Designing a nanobody against a Bacillota cupin protein

The target, a cupin type-2 domain-containing protein: MSKSKIEERLFKISELACFDPNEGKKSFFYETDKTAGALWCLEPGQSVFKHSHTTSDDLWICVQGTGTFYPGHDEEVEITKGDLIISRPGEQHGMKNTGDERFVFVGVAGPHPMDLIVHD

The starting nanobody: QVQLVESGGGLVQPGGSLRLSCAASGRGISLYEMNWVRQPPGKGLEWVSGISPGGTLPTYADSVEGRFTIIRDNDKKMVYLQMTSLKTEDTAVYYCARTLGGGNYFDYEGQGTQVTVSS

Predicted complex (target, then binder):
């Protein structure tokens, strides 16, 4: 049996968090042939444009701050720490940090292929 | 919005190696599956290789598997194609492209980079 190293399995959000002054930053912490996980880090005003996947589920977990989620149909929903969002195949999902503090959420998605359809 | 600039092409002999680079600018490049596509002289585009958004799941056309390696660096917004054991059939203009349209389209916006493999 091959032993997995704990440093390949244990991740600290404080160490993963990485912000880009020009755009929302997605930082992967794992990716397998079944699922992938990443941290999204948004300064105030930054966003993840609205998109969907044809085959994948996309789970978003807010871990810091407050922002606005865009599920489609011209809807806007306030999302804050502790909120969970599931976006199933074909369901639109976008996010904007509409607050004045940093906004951080975890995204876990799968299965592959993780295509991307952009929505206005 | 997003701009893709390819480089690293050139003239090489069969059996040689080249590394192509794709510099991306614009927002959200890490959201996309990225690809290399090529256009051989007098022919249409053919897909060469793709890489998952996280950079760990490469795929290859049968004709290049075992010879080419795709790599991406999301922090630097770069995609690379390491080519080895080059053949004259690899002669083409190579383009870096995003996967769009639910996987049905490749969006290549750069001028490409010419790879010529000849004796």

Numbering runs sequentially along each chain, not by an antibody scheme. Binder Leu31 lies against a largely hydrophobic patch formed by target Trp40, Phe49 and Leu116, while the binder loop from Ser52 to Thr56 hydrogen-bonds to target Glu31. Binder Asp75 and Lys77 form salt bridges with target Lys25 and Glu23, respectively. Every structure and every verdict on binding here comes from a computed prediction, not a measurement.

1. What does G55N+T56A do to the starting design, our first parent? The variant ranks about the same, so the parent stays. Both binder positions keep their backbone hydrogen bonds to target Glu31, although Ala56 only rests against it where threonine added a side-chain bond. That hydroxyl appears dispensable, at least in this pairing.

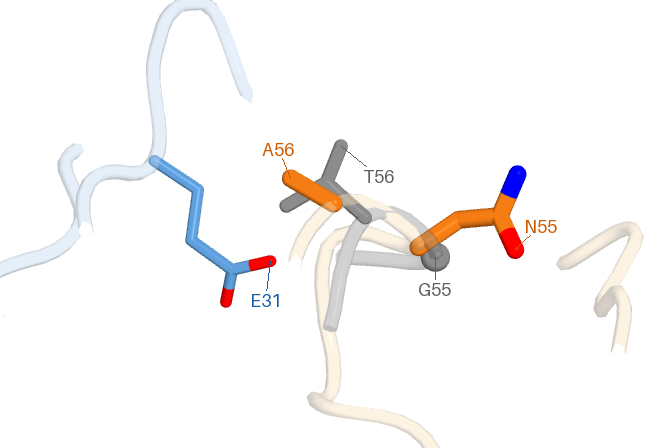
G55N+T56A beside target Glu31, with old side chains in gray, new ones in orange and target residues in blue. In every panel, a dashed line is a polar contact in that particular model; a bond that most other predictions lack is treated as absent in the text.

2. And what of G55V alone? It ranks worse and is dropped. Binder Gly55 bonds to target Glu31 through its backbone, but the variant yields no reliable bound structure to compare. Perhaps valine, branched close to the backbone, resists a turn that glycine and asparagine can both adopt.

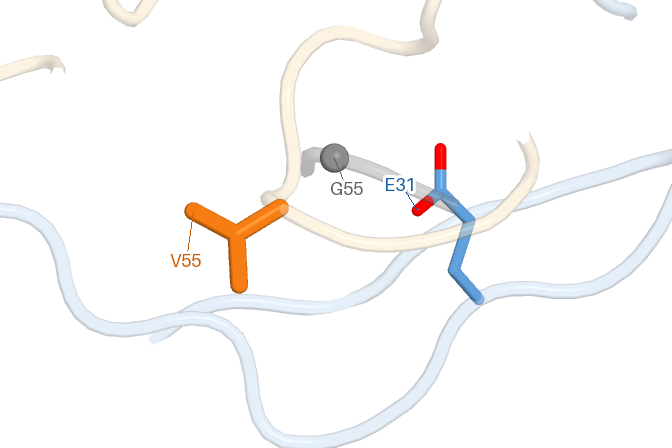
The G55V substitution, with target Glu31.

3. How does the design respond to E33I? The predicted gain is large, and this variant becomes the parent. Binder Glu33 has no consistent partner, whereas Ile33 sits against target Pro113; nearby, binder Pro53 takes over from Leu57 in touching target His112. A likely explanation is that isoleucine suits the nonpolar proline ring, where a carboxylate would shed water for little return.

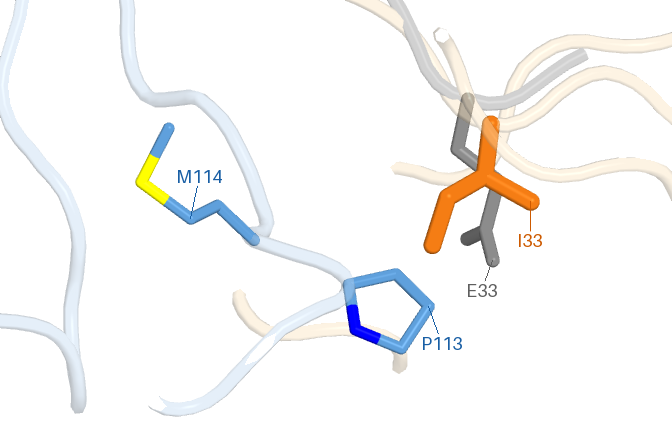
E33I beside target Pro113 and Met114.

4. What follows from I29F+G102P? The modelled interface improves, and both substitutions are carried forward. Binder position 29 makes no lasting target contact before or after. Binder Gly102 had a backbone hydrogen bond to target Asp115; Pro102 instead leans on target Ile117. Proline may add nonpolar contact while stiffening the loop, but neither substitution can be credited separately.

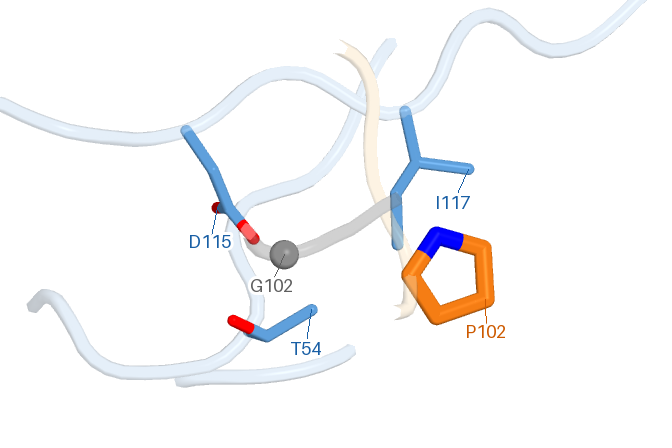
G102P with target Thr54, Asp115 and Ile117.

5. Does L31M, one hydrophobic side chain for another, matter? It is predicted to be helpful and joins the parent. Binder Met31 keeps leucine's contacts with target Trp40, Phe49 and Leu116 and also reaches target His51. Its longer, unbranched chain probably follows this aromatic surface more closely.

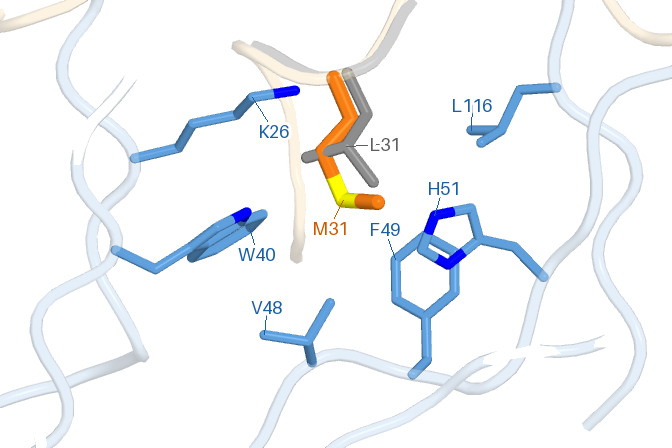
L31M among target Lys26, Trp40, Val48, Phe49, His51 and Leu116.

6. Where does S52R+P102Y land? Far below the parent in the ranking, so it is discarded. Binder Arg52 touches target His112 but lacks serine's hydrogen bond to target Glu31. Binder Tyr102 meets target Thr54 instead of Ile117, and the backbone bond between binder Gly101 and target Leu116 disappears. Either bulky residue could be displacing its loop; the pair leaves the blame unresolved.

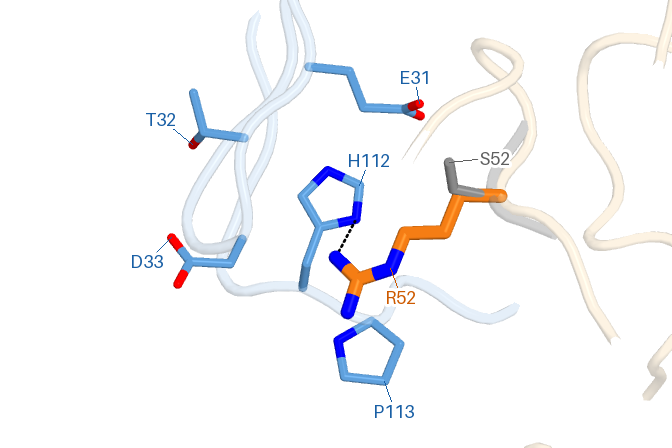
S52R with target Glu31, Thr32, Asp33, His112 and Pro113.

7. What happens when T56S removes a methyl group? The substitution is predicted to be harmless, and the parent is retained. Binder Ser56 makes the same backbone and side-chain hydrogen bonds to target Glu31 as threonine, suggesting that the methyl contributes little.

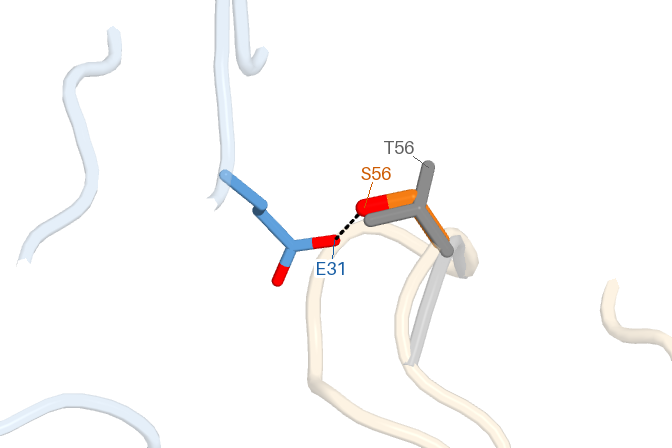
T56S next to target Glu31.

8. How does L57Y fare, one position along? Its predicted effect is negative, so leucine stays. Binder Leu57 touches target Thr32, while Tyr57 spreads over target Glu31, Thr32 and Asp33 and hydrogen-bonds to that glutamate's backbone. These added contacts do not explain the result, a reminder that touching more of the target need not improve a design.

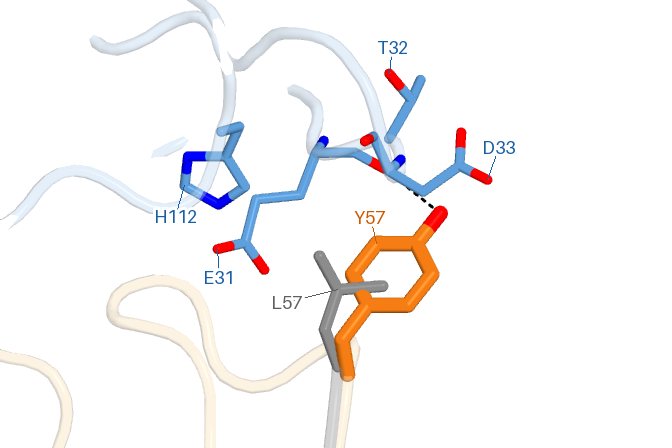
L57Y alongside target Glu31, Thr32, Asp33 and His112.

9. What should we expect from F29I+M31F? This is a predicted loss, and neither substitution is kept. Binder Phe31 touches the same target residues as methionine, and the restored Ile29 has no stable partner. Elsewhere, binder Gly28 and Gly101 lose their backbone bonds to the target, and binder Pro102 leaves target Ile117. The rigid ring may shift the nanobody, though the reversion at position 29 could also contribute.

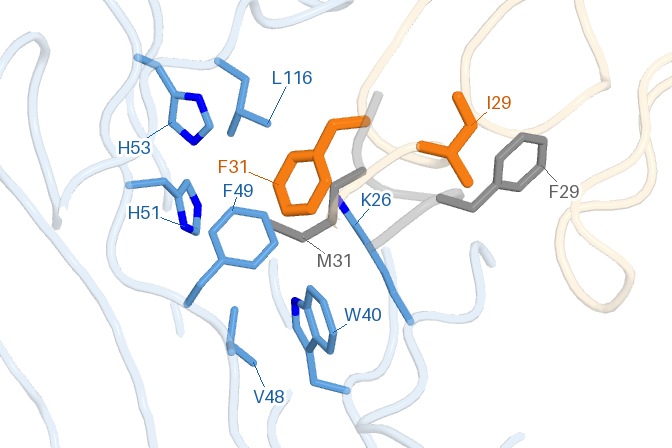
F29I+M31F with target Lys26, Trp40, Val48, Phe49, His51, His53 and Leu116.

10. Does S30P move the ranking? Not appreciably, and serine remains. Binder Ser30 grazes target Lys26 and Phe28; Pro30 settles against that lysine. Meanwhile, binder Arg27 loses its salt bridge to target Asp120, and binder Gly28 its bond to target Glu23. The changes may offset each other.

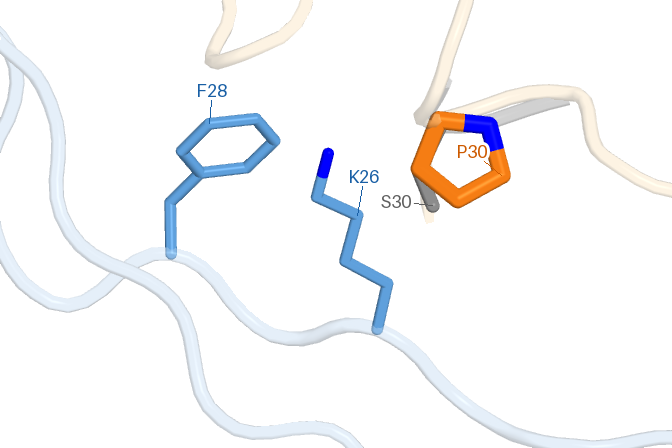
S30P near target Lys26 and Phe28.

11. What comes of adding a side chain with G54V? The modelled interface deteriorates sharply, and the parent stands. Binder Val54 presses against target Phe28 and Glu31, but the backbone hydrogen bonds from binder positions 54 and 55 to that glutamate are gone, as is the salt bridge from binder Arg27. Glycine probably lets this loop wrap closely around the carboxylate in a way valine cannot.

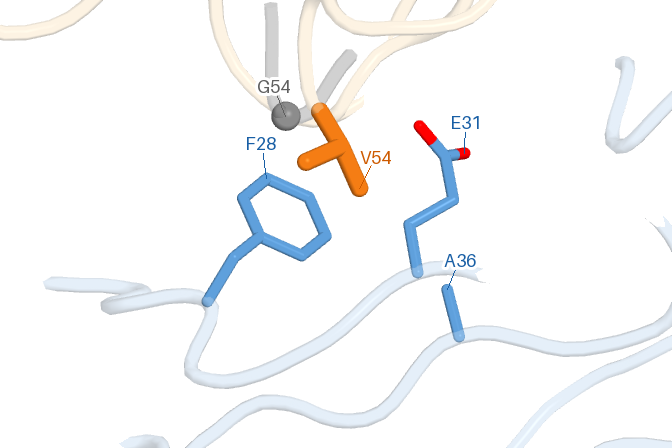
G54V beside target Phe28, Glu31 and Ala36.

12. How does R27K+S52A compare? It ranks level with the parent and is not adopted. Binder Lys27 only brushes target Asn22, Glu23 and Phe49, without arginine's salt bridge to target Asp120. Binder Ala52 exchanges the hydrogen bond to target Glu31 for contact with target Pro113. Neither polar interaction seems essential, although new packing may compensate.

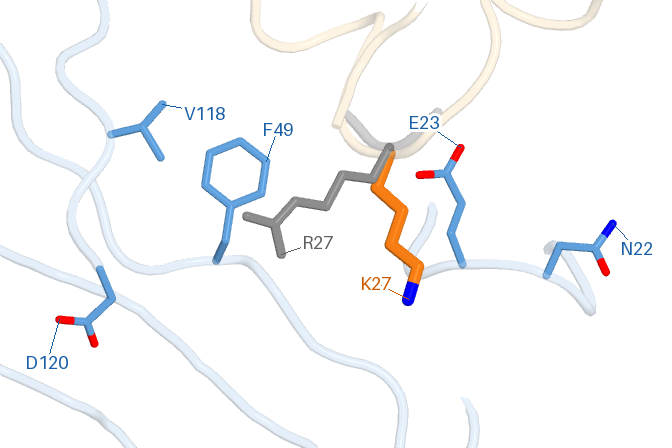
R27K with target Asn22, Glu23, Phe49, Val118 and Asp120.

13. What if L100G removes a side chain altogether? The predicted effect is neutral, leaving the parent in place. Binder Leu100 only skims target Leu116, so there is presumably little packing to lose. With glycine there, binder Gly101 gives up its backbone bond to target Leu116, while binder Pro102 gains contact with target Thr54.

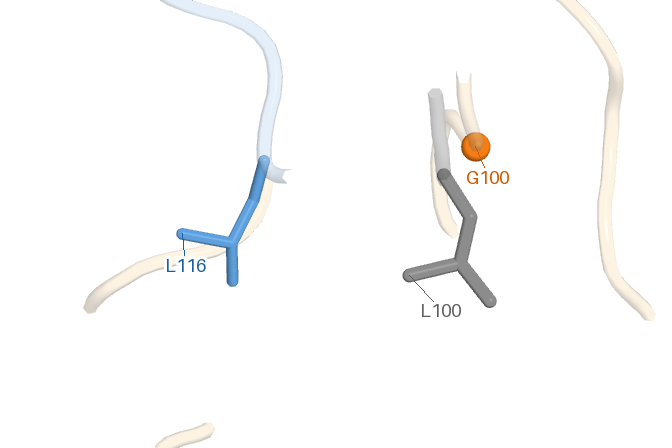
L100G near target Leu116.

14. Does moving the branch point with L100I make a difference? The ranking holds steady, and leucine is kept. Binder Ile100 has the same glancing contact with target Leu116, so its shape appears to matter little.

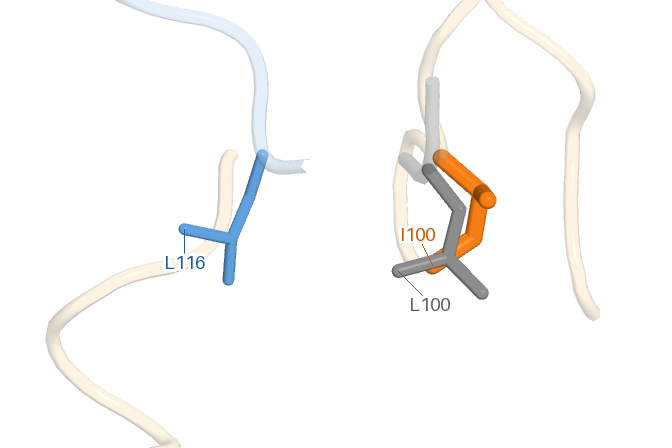
L100I beside target Leu116.

15. And a charge there, with L100K? This too is predicted to be harmless, without displacing the parent. Binder Lys100 finds no regular partner, while binder Pro102 picks up target Thr54. Tolerance of glycine, isoleucine and lysine suggests that this side chain lies outside the working interface.

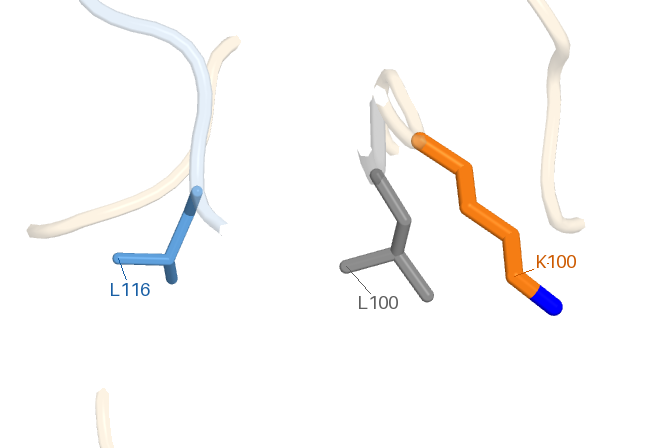
L100K with target Leu116.

16. What does M31D bring? A predicted loss, so methionine stays. Binder Asp31 forms a salt bridge with target Lys26 and still touches target Trp40 and Leu116, but no longer reaches target Phe49 or His51. The charge pair probably cannot repay the lost packing and the cost of placing a carboxylate on a largely nonpolar patch.

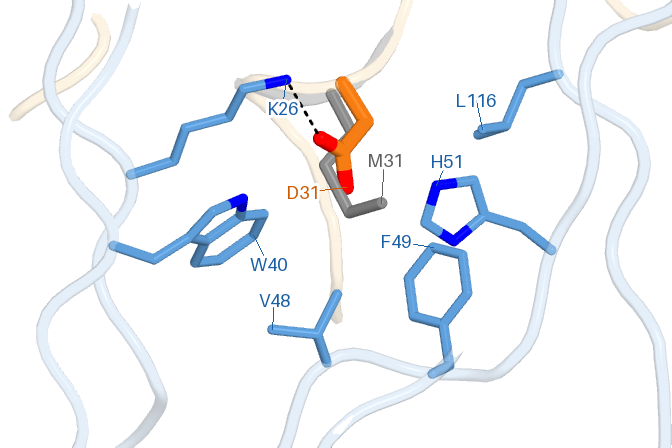
M31D among target Lys26, Trp40, Val48, Phe49, His51 and Leu116.

The best design overall carries I29F+L31M+E33I+G102P. It ranks far better than the start, and its interface is predicted with confidence.

Its sequence: QVQLVESGGGLVQPGGSLRLSCAASGRGFSMYIMNWVRQPPGKGLEWVSGISPGGTLPTYADSVEGRFTIIRDNDKKMVYLQMTSLKTEDTAVYYCARTLGPGNYFDYEGQGTQVTVSS

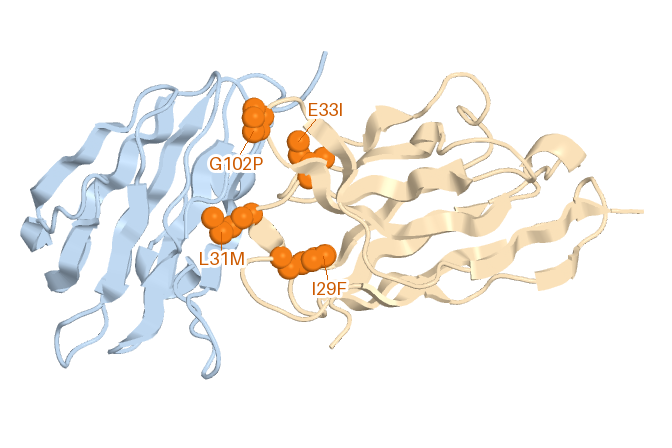
The final complex, with the target pale blue, the binder pale orange and side chains that differ from the start as orange spheres.

What, then, does this target want? The predictions favor well-fitted nonpolar side chains: isoleucine at binder position 33 against target Pro113, and flexible methionine at binder position 31 across target Trp40, Phe49, His51 and Leu116. Binder Phe29 and Pro102 are favored as a pair, with only the proline steadily touching the target, at Ile117. The predictions also favor a compact loop whose backbone, at binder positions 54 to 56, hydrogen-bonds to target Glu31, with glycine kept at 54. The salt bridges from binder Asp75 and Lys77 persist, though their worth is untested, while binder position 100 accepts varied side chains and 56 accepts small ones.

In the binder, the predictions argue against valine at 54 or 55, acidic residues at 31 or 33, tyrosine at 57, and the combinations S52R+P102Y and F29I+M31F. They favor filling the nonpolar patches while leaving the backbone hydrogen bonds around target Glu31 intact.